# Side-chain changes in a minibinder against YknY

The target is the putative ABC transporter ATP-binding protein YknY, possibly a single domain of it.

Target sequence: MEDAPLIRLEQATKTYHLGDVETHVLRGVDLDIGSGEFVALQGPSGSGKSTLLHIIGLLDRPSSGRYLLRGQDVSQLDDDALSGLRNRLIGFVFQSFYLIPYASALDNVLLPGLYGDRPGHELRERAAHLLEQVGLGDRMRHKPSQLSGGQQQRVALARSLLNDPDLILADEPTGQLDSATSAEIMALLAQVNAQGKTIVVVTHDEETASHAKRRVLVLDGRIE

Starting minibinder, 91 residues: SDSDIADRIFALGNKLSYKELAEILEPKQPYEVMDYHVFIAVFARAGDFEQARYYVRRLRRVAKGAPKKKQKIILDMTDLAEAFVDELERQ

The two are predicted to dock like this:
Amino acid sequence: MEDAPLIRLEQATKTYHLGDVETHVLRGVDLDIGSGEFVALQGPSGSGKSTLLHIIGLLDRPSSGRYLLRGQDVSQLDDDALSGLRNRLIGFVFQSFYLIPYASALDNVLLPGLYGDRPGHELRERAAHLLEQVGLGDRMRHKPSQLSGGQQQRVALARSLLNDPDLILADEPTGQLDSATSAEIMALLAQVNAQGKTIVVVTHDEETASHAKRRVLVLDGRIE
Amino acid sequence: SDSDIADRIFALGNKLSYKELAEILEPKQPYEVMDYHVFIAVFARAGDFEQARYYVRRLRRVAKGAPKKKQKIILDMTDLAEAFVDELERQ
């Protein structure tokens, strides 16, 4: 008997309206991703791959179709319910890191936990532990301006893990990094995957995609 | 809304002024603590110190509504945000 997938999209569409013009970005996507998978979503610019990642990440809703996350239909949840699920279940890693410039690495990592139930000292201890795991134990008090691009992405990865999510979504996570640093970041993602986390990476870069165990091509709003 | 929505909009920032980016984000409520820090940094970098301080004040109100065990950490980070705004204005 096969387990239900972590992510199930059933004929998911996405249409944006700009004045009288409709743009059909996703045109009926069916996609299952199981717990513990490492999946790369590949495709050219404009293919819909980032829109697909945003729907999977609960940052946007499909226009039609269904999205089941952990078996729950989340397509029609209100904004408060979506925000709660996103905070608990999903961590994000972005190309441009998006660290708060006046906050230390430690403070940046603990930010996702500030509205949860954990006491501040527990958040700091967990943030410190995560920074040690990504090789930044000696940089906890550094601000982003004192960190290399690779070190900033390590902070962002640690931040994505703070709430112990089931799913890590990475949007071009190596896009601003040289090849050696890119390999280091992808090795960290592989370690996170080996610990049982599900990883979905959006990338146009073949070397980055090669780290995934499953590749999915997105073209003209459809999966090929 | 979520803090990572703000991070995505930051990625688009090389084509828009920081103020324009914050105005795109502003209607997307409710805000989390991280979103307020994004708005503060964006408006301060744009030189709109009045608007940056408006978000500092709103974040202080959020801290007062937060669980007691979290209030100090949120307020300490808000003090850092305000100092950042003050330092940029002096430049």

All structures and binding outcomes here are computed predictions, with no experiment behind them.

The site combines a target loop bearing Tyr98, Ile100, Pro101 and Tyr102 with a helix bearing Leu110, Leu111 and Leu114 and the loop that follows it. The starting binder covers this surface with helices 3 and 5, while its helix 1 meets target Tyr98. Each mutant is made from the best design so far and compared with it.

## Lys70 to Phe

Changing binder Lys70 to Phe is predicted to destabilize the complex. From helix 5, the lysine hydrogen-bonds to the backbone of target Gly113, Leu114 and Gly116 and lies against Leu114 and Arg118. The mutant cannot be placed reliably on the target. An amino group suits the exposed carbonyls at the end of a helix, and a phenyl ring probably fails because it cannot donate those bonds.

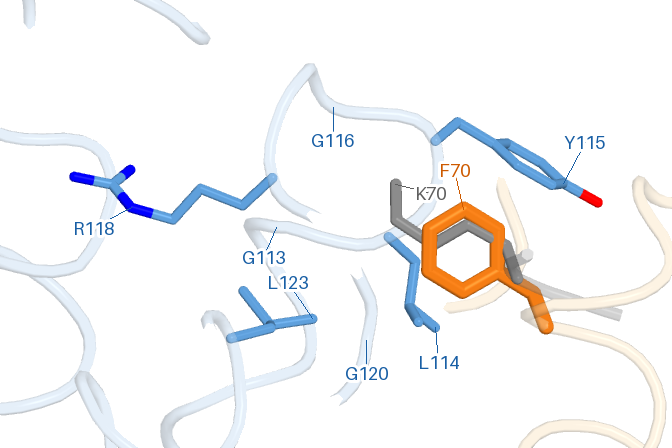
Lys70 to Phe near target Gly113, Leu114 and Gly116, with the old side chain gray, the new one orange and target residues blue. Only one of the repeated predictions is pictured each time, with dashes for its possible hydrogen bonds; only those that persist from model to model count as bonds in the text.

## Phe84 to Tyr

Carrying Phe84 to Tyr, the binder is predicted to be stronger, and the mutation is kept. Either ring rests on target Pro101 and Tyr102 from helix 5. The binder shifts, losing the bond from its Asp7 to target Tyr98 and the contact of its Arg45 with target Pro101. The added hydroxyl has no evident partner, so the contacts do not explain the gain.

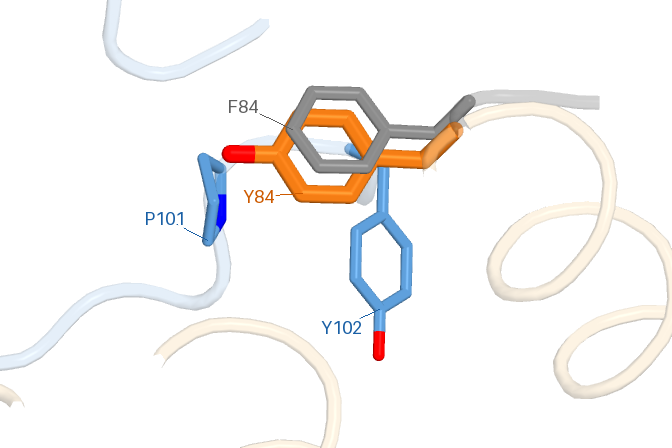
Phe84 to Tyr beside target Pro101 and Tyr102.

## Ile5 to Val

Following Ile5 to Val, the target is expected to be bound about as well as by the best design so far. Neither side chain keeps in contact with it from this helix 1 position. The pose moves and binder Asp7 regains its backbone hydrogen bond with target Tyr98, without apparent benefit. Ile5 stays.

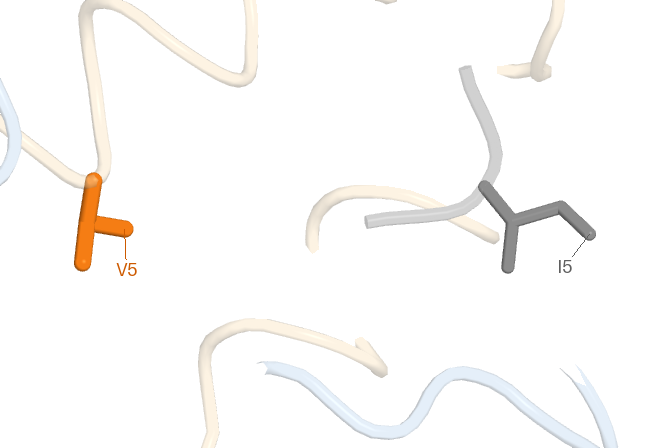
Ile5 to Val, with the old binder overlaid on the new pose and no target residue near enough to draw.

## Ala81 to Val

Ala81 to Val greatly destabilizes the modelled complex. The alanine methyl on helix 5 sits against target Tyr102, and with valine no dependable binding arrangement emerges. The likely reason is a fit too close for a branched side chain, though valine's lower preference for helices may contribute.

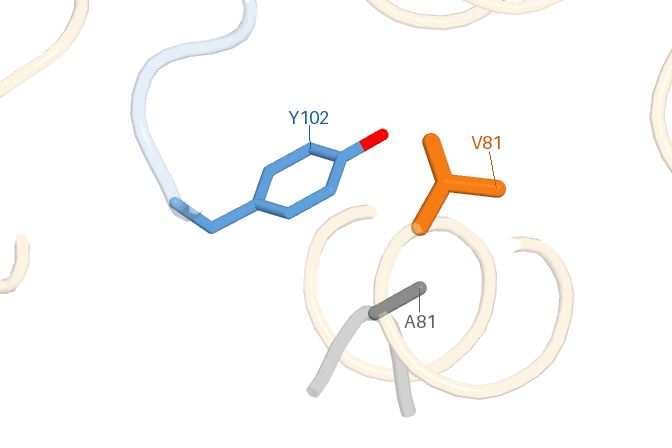
Ala81 to Val beside target Tyr102.

## Ser1 to Thr and Leu12 to Tyr

With Ser1 to Thr and Leu12 to Tyr together, the binder's predicted strength is about the same. The pose shifts, but neither the chain's first residue nor position 12 in helix 1 holds a lasting target contact, before or after. Neither mutation is kept.

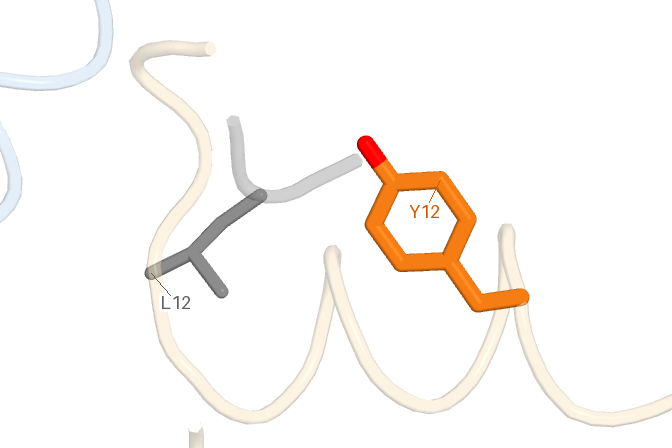
Leu12 to Tyr, with the old binder overlaid on the new pose and no target residue in range.

## Asp2 to Val

After Asp2 to Val, the target is predicted to be bound about equally well. Neither residue engages it steadily from the binder's opening loop, which may be why losing the charge matters so little. Asp2 remains.

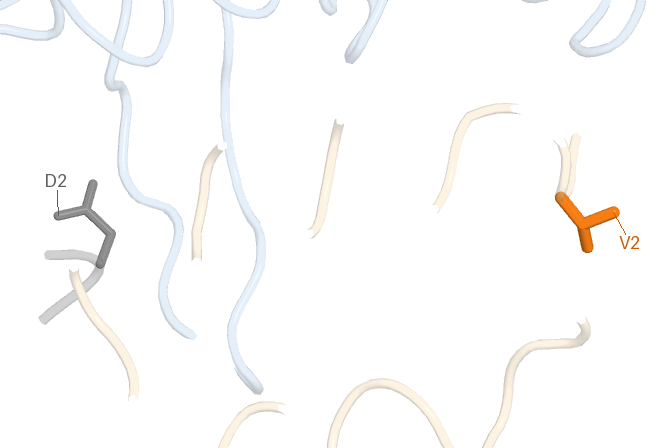
Asp2 to Val in an overlay of the old binder on the new pose, with no target residue nearby.

## Ile73 to Leu

The computed outcome of Ile73 to Leu is a less stable complex. Isoleucine on helix 5 touches target Leu114, Gly120 and Arg124, whereas leucine, in a shifted pose, reaches only Leu114. Since the two are equal in size and similarly hydrophobic, the loss points to shape.

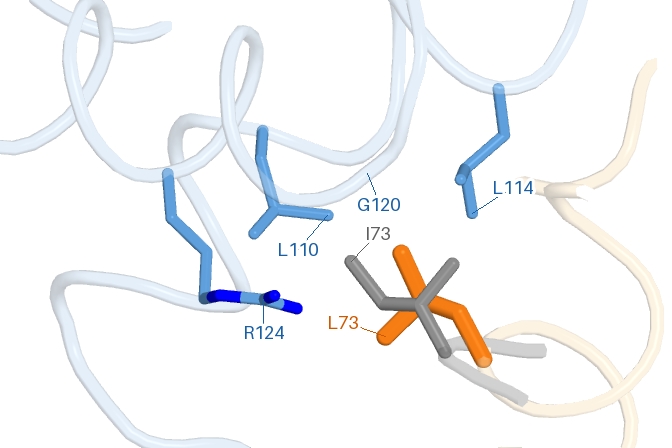
Ile73 to Leu among target Leu110, Leu114, Gly120 and Arg124.

## Gly13 to Tyr

Carrying Gly13 to Tyr, the binder is expected to be weaker than the best design so far. The helix 1 glycine has no stable target contact, while tyrosine leans on target Tyr98 and the binder moves. Making room for the ring may cost more than the new contact returns.

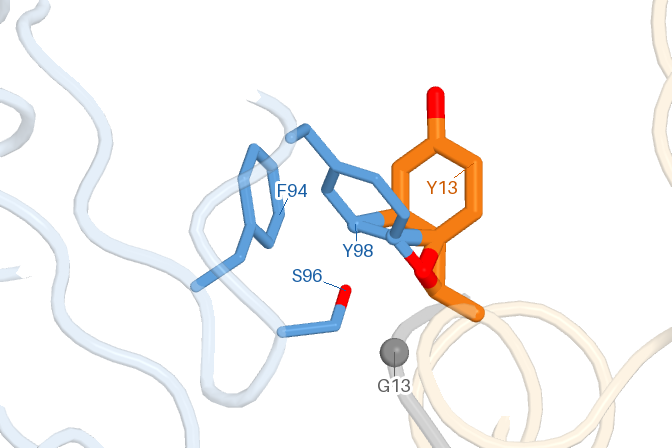
Gly13 to Tyr near target Phe94, Ser96 and Tyr98, with the old binder overlaid on the new pose.

## Pro30 to Trp

Following Pro30 to Trp, the target is predicted to be bound less well. Proline, in a binder loop, has no regular partner on the target. Tryptophan reaches target Leu59, Arg86 and Phe92 in an altered pose. These added contacts do not explain the loss, which might come from the shift or from giving up proline's stiffening of the loop.

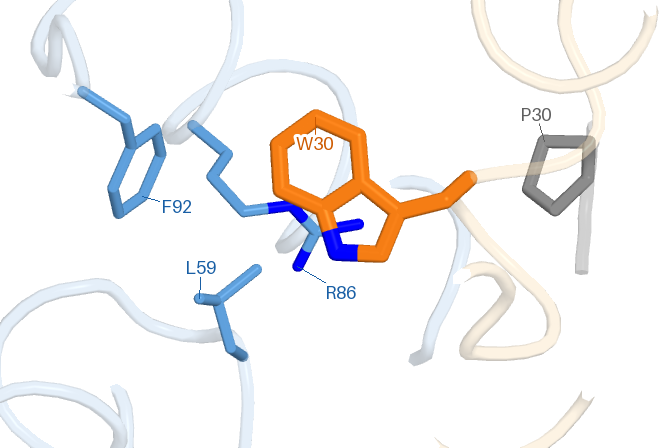
Pro30 to Trp near target Leu59, Arg86 and Phe92, with the old binder overlaid on the new pose.

## Phe10 to Met

Phe10 to Met leaves the predicted stability of the complex essentially unchanged. Although this helix 1 ring meets target Tyr98 in the starting design, it has no persistent contact in the design carrying Tyr84. Methionine finds none either, and Phe10 stays.

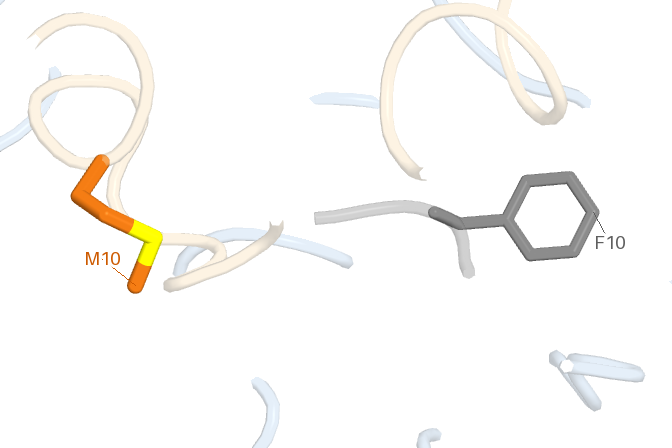
Phe10 to Met, with the old binder overlaid on the new pose and no target residue close enough to show.

## Asp7 to Leu

With Asp7 to Leu, the binder is predicted to be far stronger, and this mutant becomes the best design so far. Aspartate has no steady hold on the target at this stage. Leucine settles against target Leu59 and Phe92, and binder Phe10 gains contact with target Arg159. A carboxylate is costly to bury against nonpolar groups, so leucine probably lets helix 1 anchor on a patch that aspartate cannot use.

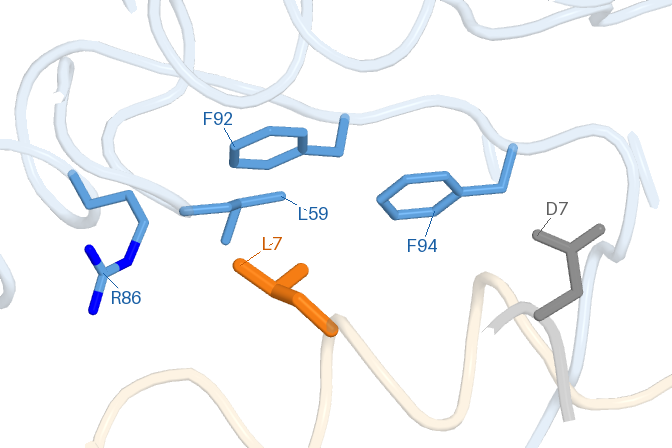
Asp7 to Leu near target Leu59, Arg86, Phe92 and Phe94, with the old binder overlaid on the new pose.

## Leu12 to Gln and Met77 to Ser

After Leu12 to Gln and Met77 to Ser, the target is expected to be bound far worse. Methionine on helix 5 lies across target Asp107 and Leu111, while serine only grazes Tyr102. At position 12, glutamine loses leucine's faint touch on target Ser96.

Elsewhere, binder Ser3 moves its hydrogen bond from target Arg86 to Ser83, binder Asp4 gains a salt bridge to that arginine, and binder Phe10 leaves target Ser96 and Arg159. Lost methionine packing is a plausible cause of the drop, but neither mutation is tested alone.

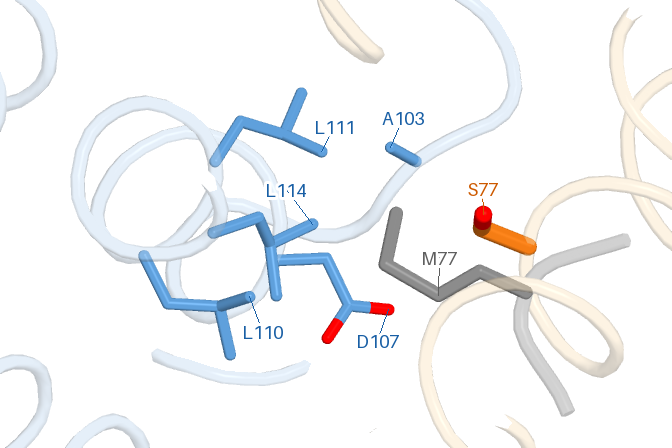
Met77 to Ser near target Asp107, Leu110, Leu111 and Leu114.

## Ile73 to Pro

Ile73 to Pro destabilizes the predicted complex. Isoleucine here fits against target Leu110, Leu114 and Arg124. Proline merely brushes Leu114, and binder Lys69 loses its packing against target Pro119. Proline may distort helix 5, and, like leucine, it seems unable to fill the space as isoleucine does.

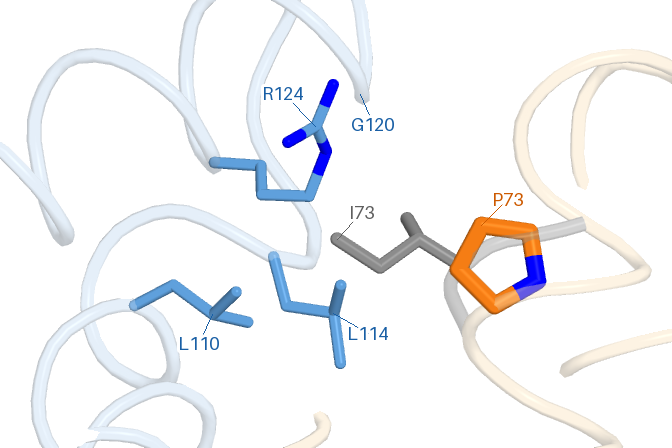
Ile73 to Pro among target Leu110, Leu114, Gly120 and Arg124.

## Gly13 to Phe and Ala41 to Ile

Carrying Gly13 to Phe and Ala41 to Ile, the binder is modelled as weaker. Gly13 by now has a backbone hydrogen bond with target Ser96, which phenylalanine trades for contact with Tyr98. On helix 3, alanine touches target Pro101, and isoleucine adds Ile100 and Tyr102.

Binder Asp4 gains bonds to target Ser83 and Arg86, but binder Phe10 loses target Ser96 and Arg159, and binder Asn14 stops packing against that serine. A ring at position 13 may unseat helix 1, consistent with the tyrosine result, although Ile41 could share the blame.

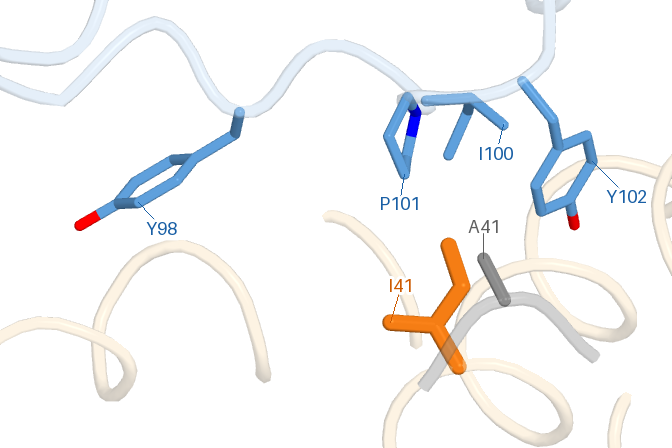
Ala41 to Ile beside target Tyr98, Ile100, Pro101 and Tyr102.

## Val38 to Ile

Following Val38 to Ile, predicted binding is about as good as before. Both helix 3 side chains only skim target Tyr98 and Ile100, so the extra carbon seems to fill nothing useful. Binder Ser3 and Leu7 add contacts with target Arg86 to no clear effect, and Val38 stays.

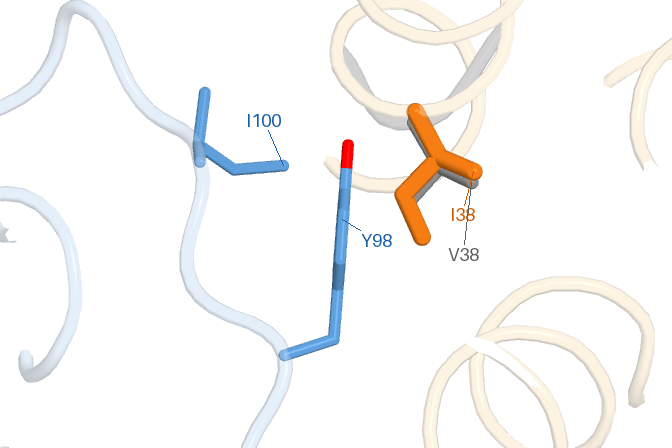
Val38 to Ile near target Tyr98 and Ile100.

## Asn14 to Thr

Asn14 to Thr leaves the modelled complex about as stable. From helix 1, both residues lie against target Ser96, share a backbone hydrogen bond with it and hydrogen-bond to target Gln176, so either small polar group appears to serve. Binder Lys70 gains contact with target Asp117, while binder His37 loses a backbone bond with target Tyr102. Asn14 is retained.

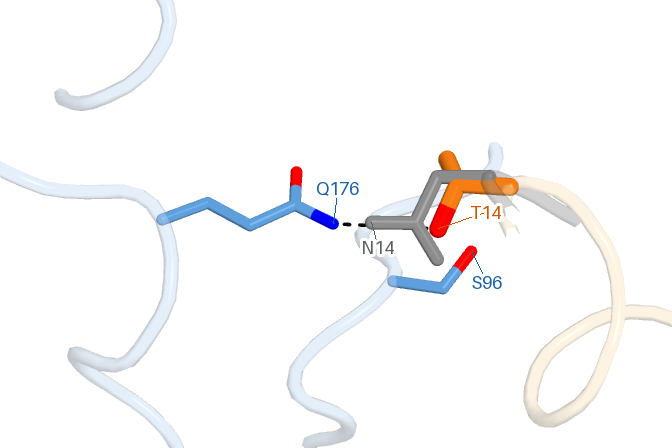
Asn14 to Thr beside target Ser96 and Gln176.

## Ala41 to Asp and Lys69 to Ser

With Ala41 to Asp and Lys69 to Ser, the binder is predicted to be stronger, and both mutations are kept. Aspartate preserves the contact with target Pro101 and adds a hydrogen bond to Tyr98. Serine on helix 5 stays against target Pro119 but bonds to the backbone of Gly120, where lysine reaches that of Asp117.

Binder Leu7 also gains target Arg86, while binder His37 loses its backbone bond with target Tyr102 and binder Ile73 leaves target Leu110. Short polar side chains may suit these target loops, but the gain cannot be assigned to either mutation.

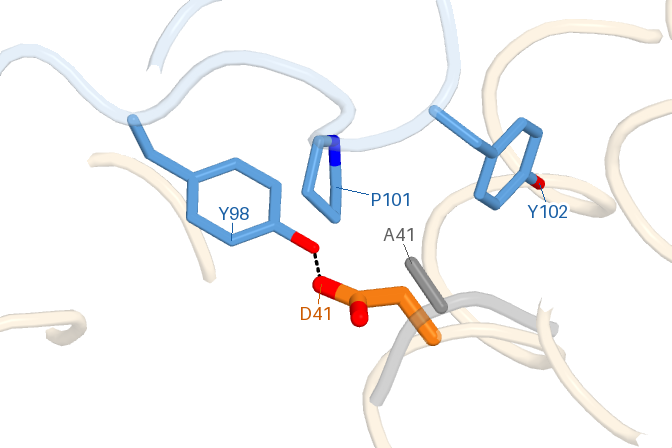
Ala41 to Asp beside target Tyr98, Pro101 and Tyr102.

## Phe10 to Met alongside Leu7, Asp41 and Ser69

After Phe10 to Met in this background, the target is expected to be bound about as well as by the best design so far. Phenylalanine now nestles against target Phe94, Tyr98 and Arg159. Methionine keeps those partners and adds a backbone hydrogen bond with Ser96, while bonds from binder Ser1 to target Asp79 and binder Asn14 to target Gln176 disappear. A flexible hydrophobic chain can apparently stand in for the ring, but Phe10 stays.

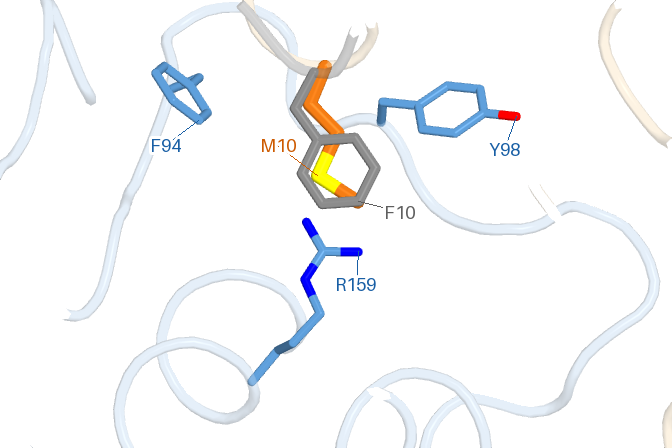
Phe10 to Met among target Phe94, Tyr98 and Arg159.

## The resulting design

The overall best design carries Asp7 to Leu, Ala41 to Asp, Lys69 to Ser and Phe84 to Tyr. Its interface is confidently modelled, and it is predicted to bind far better than the starting design.

Final sequence: SDSDIALRIFALGNKLSYKELAEILEPKQPYEVMDYHVFIDVFARAGDFEQARYYVRRLRRVAKGAPKSKQKIILDMTDLAEAYVDELERQ

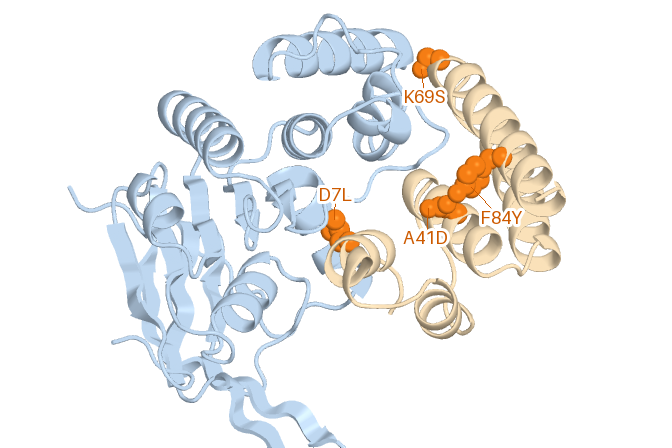
The whole final complex, with the target pale blue, the binder pale orange and side chains that differ from the start as orange spheres.

## What YknY wants from a binder

On binder helix 5, the predictions favor a precise fit: Lys70 donating hydrogen bonds to the target backbone around Leu114, Ile73 against that leucine, a small Ala81 against target Tyr102, and tyrosine over phenylalanine at position 84. A long nonpolar Met77 over target Leu111 also seems important, on the evidence of a double mutant.

On helix 1, they favor a hydrophobic Leu7 against target Leu59 and Phe92, and accept Phe or Met at position 10 and Asn or Thr at 14. The short polar Asp41 and Ser69 are favored as a pair, bonding to target Tyr98 and Gly120. Binder Val33, Met34 and His37 also line the interface but are never varied.

The predictions argue against aromatic rings at binder positions 13, 30 and 70, added bulk at 81, and leucine or proline at 73. Extra contact alone does not ensure better predicted binding: Trp30 and Leu7 reach the same target patch with opposite results.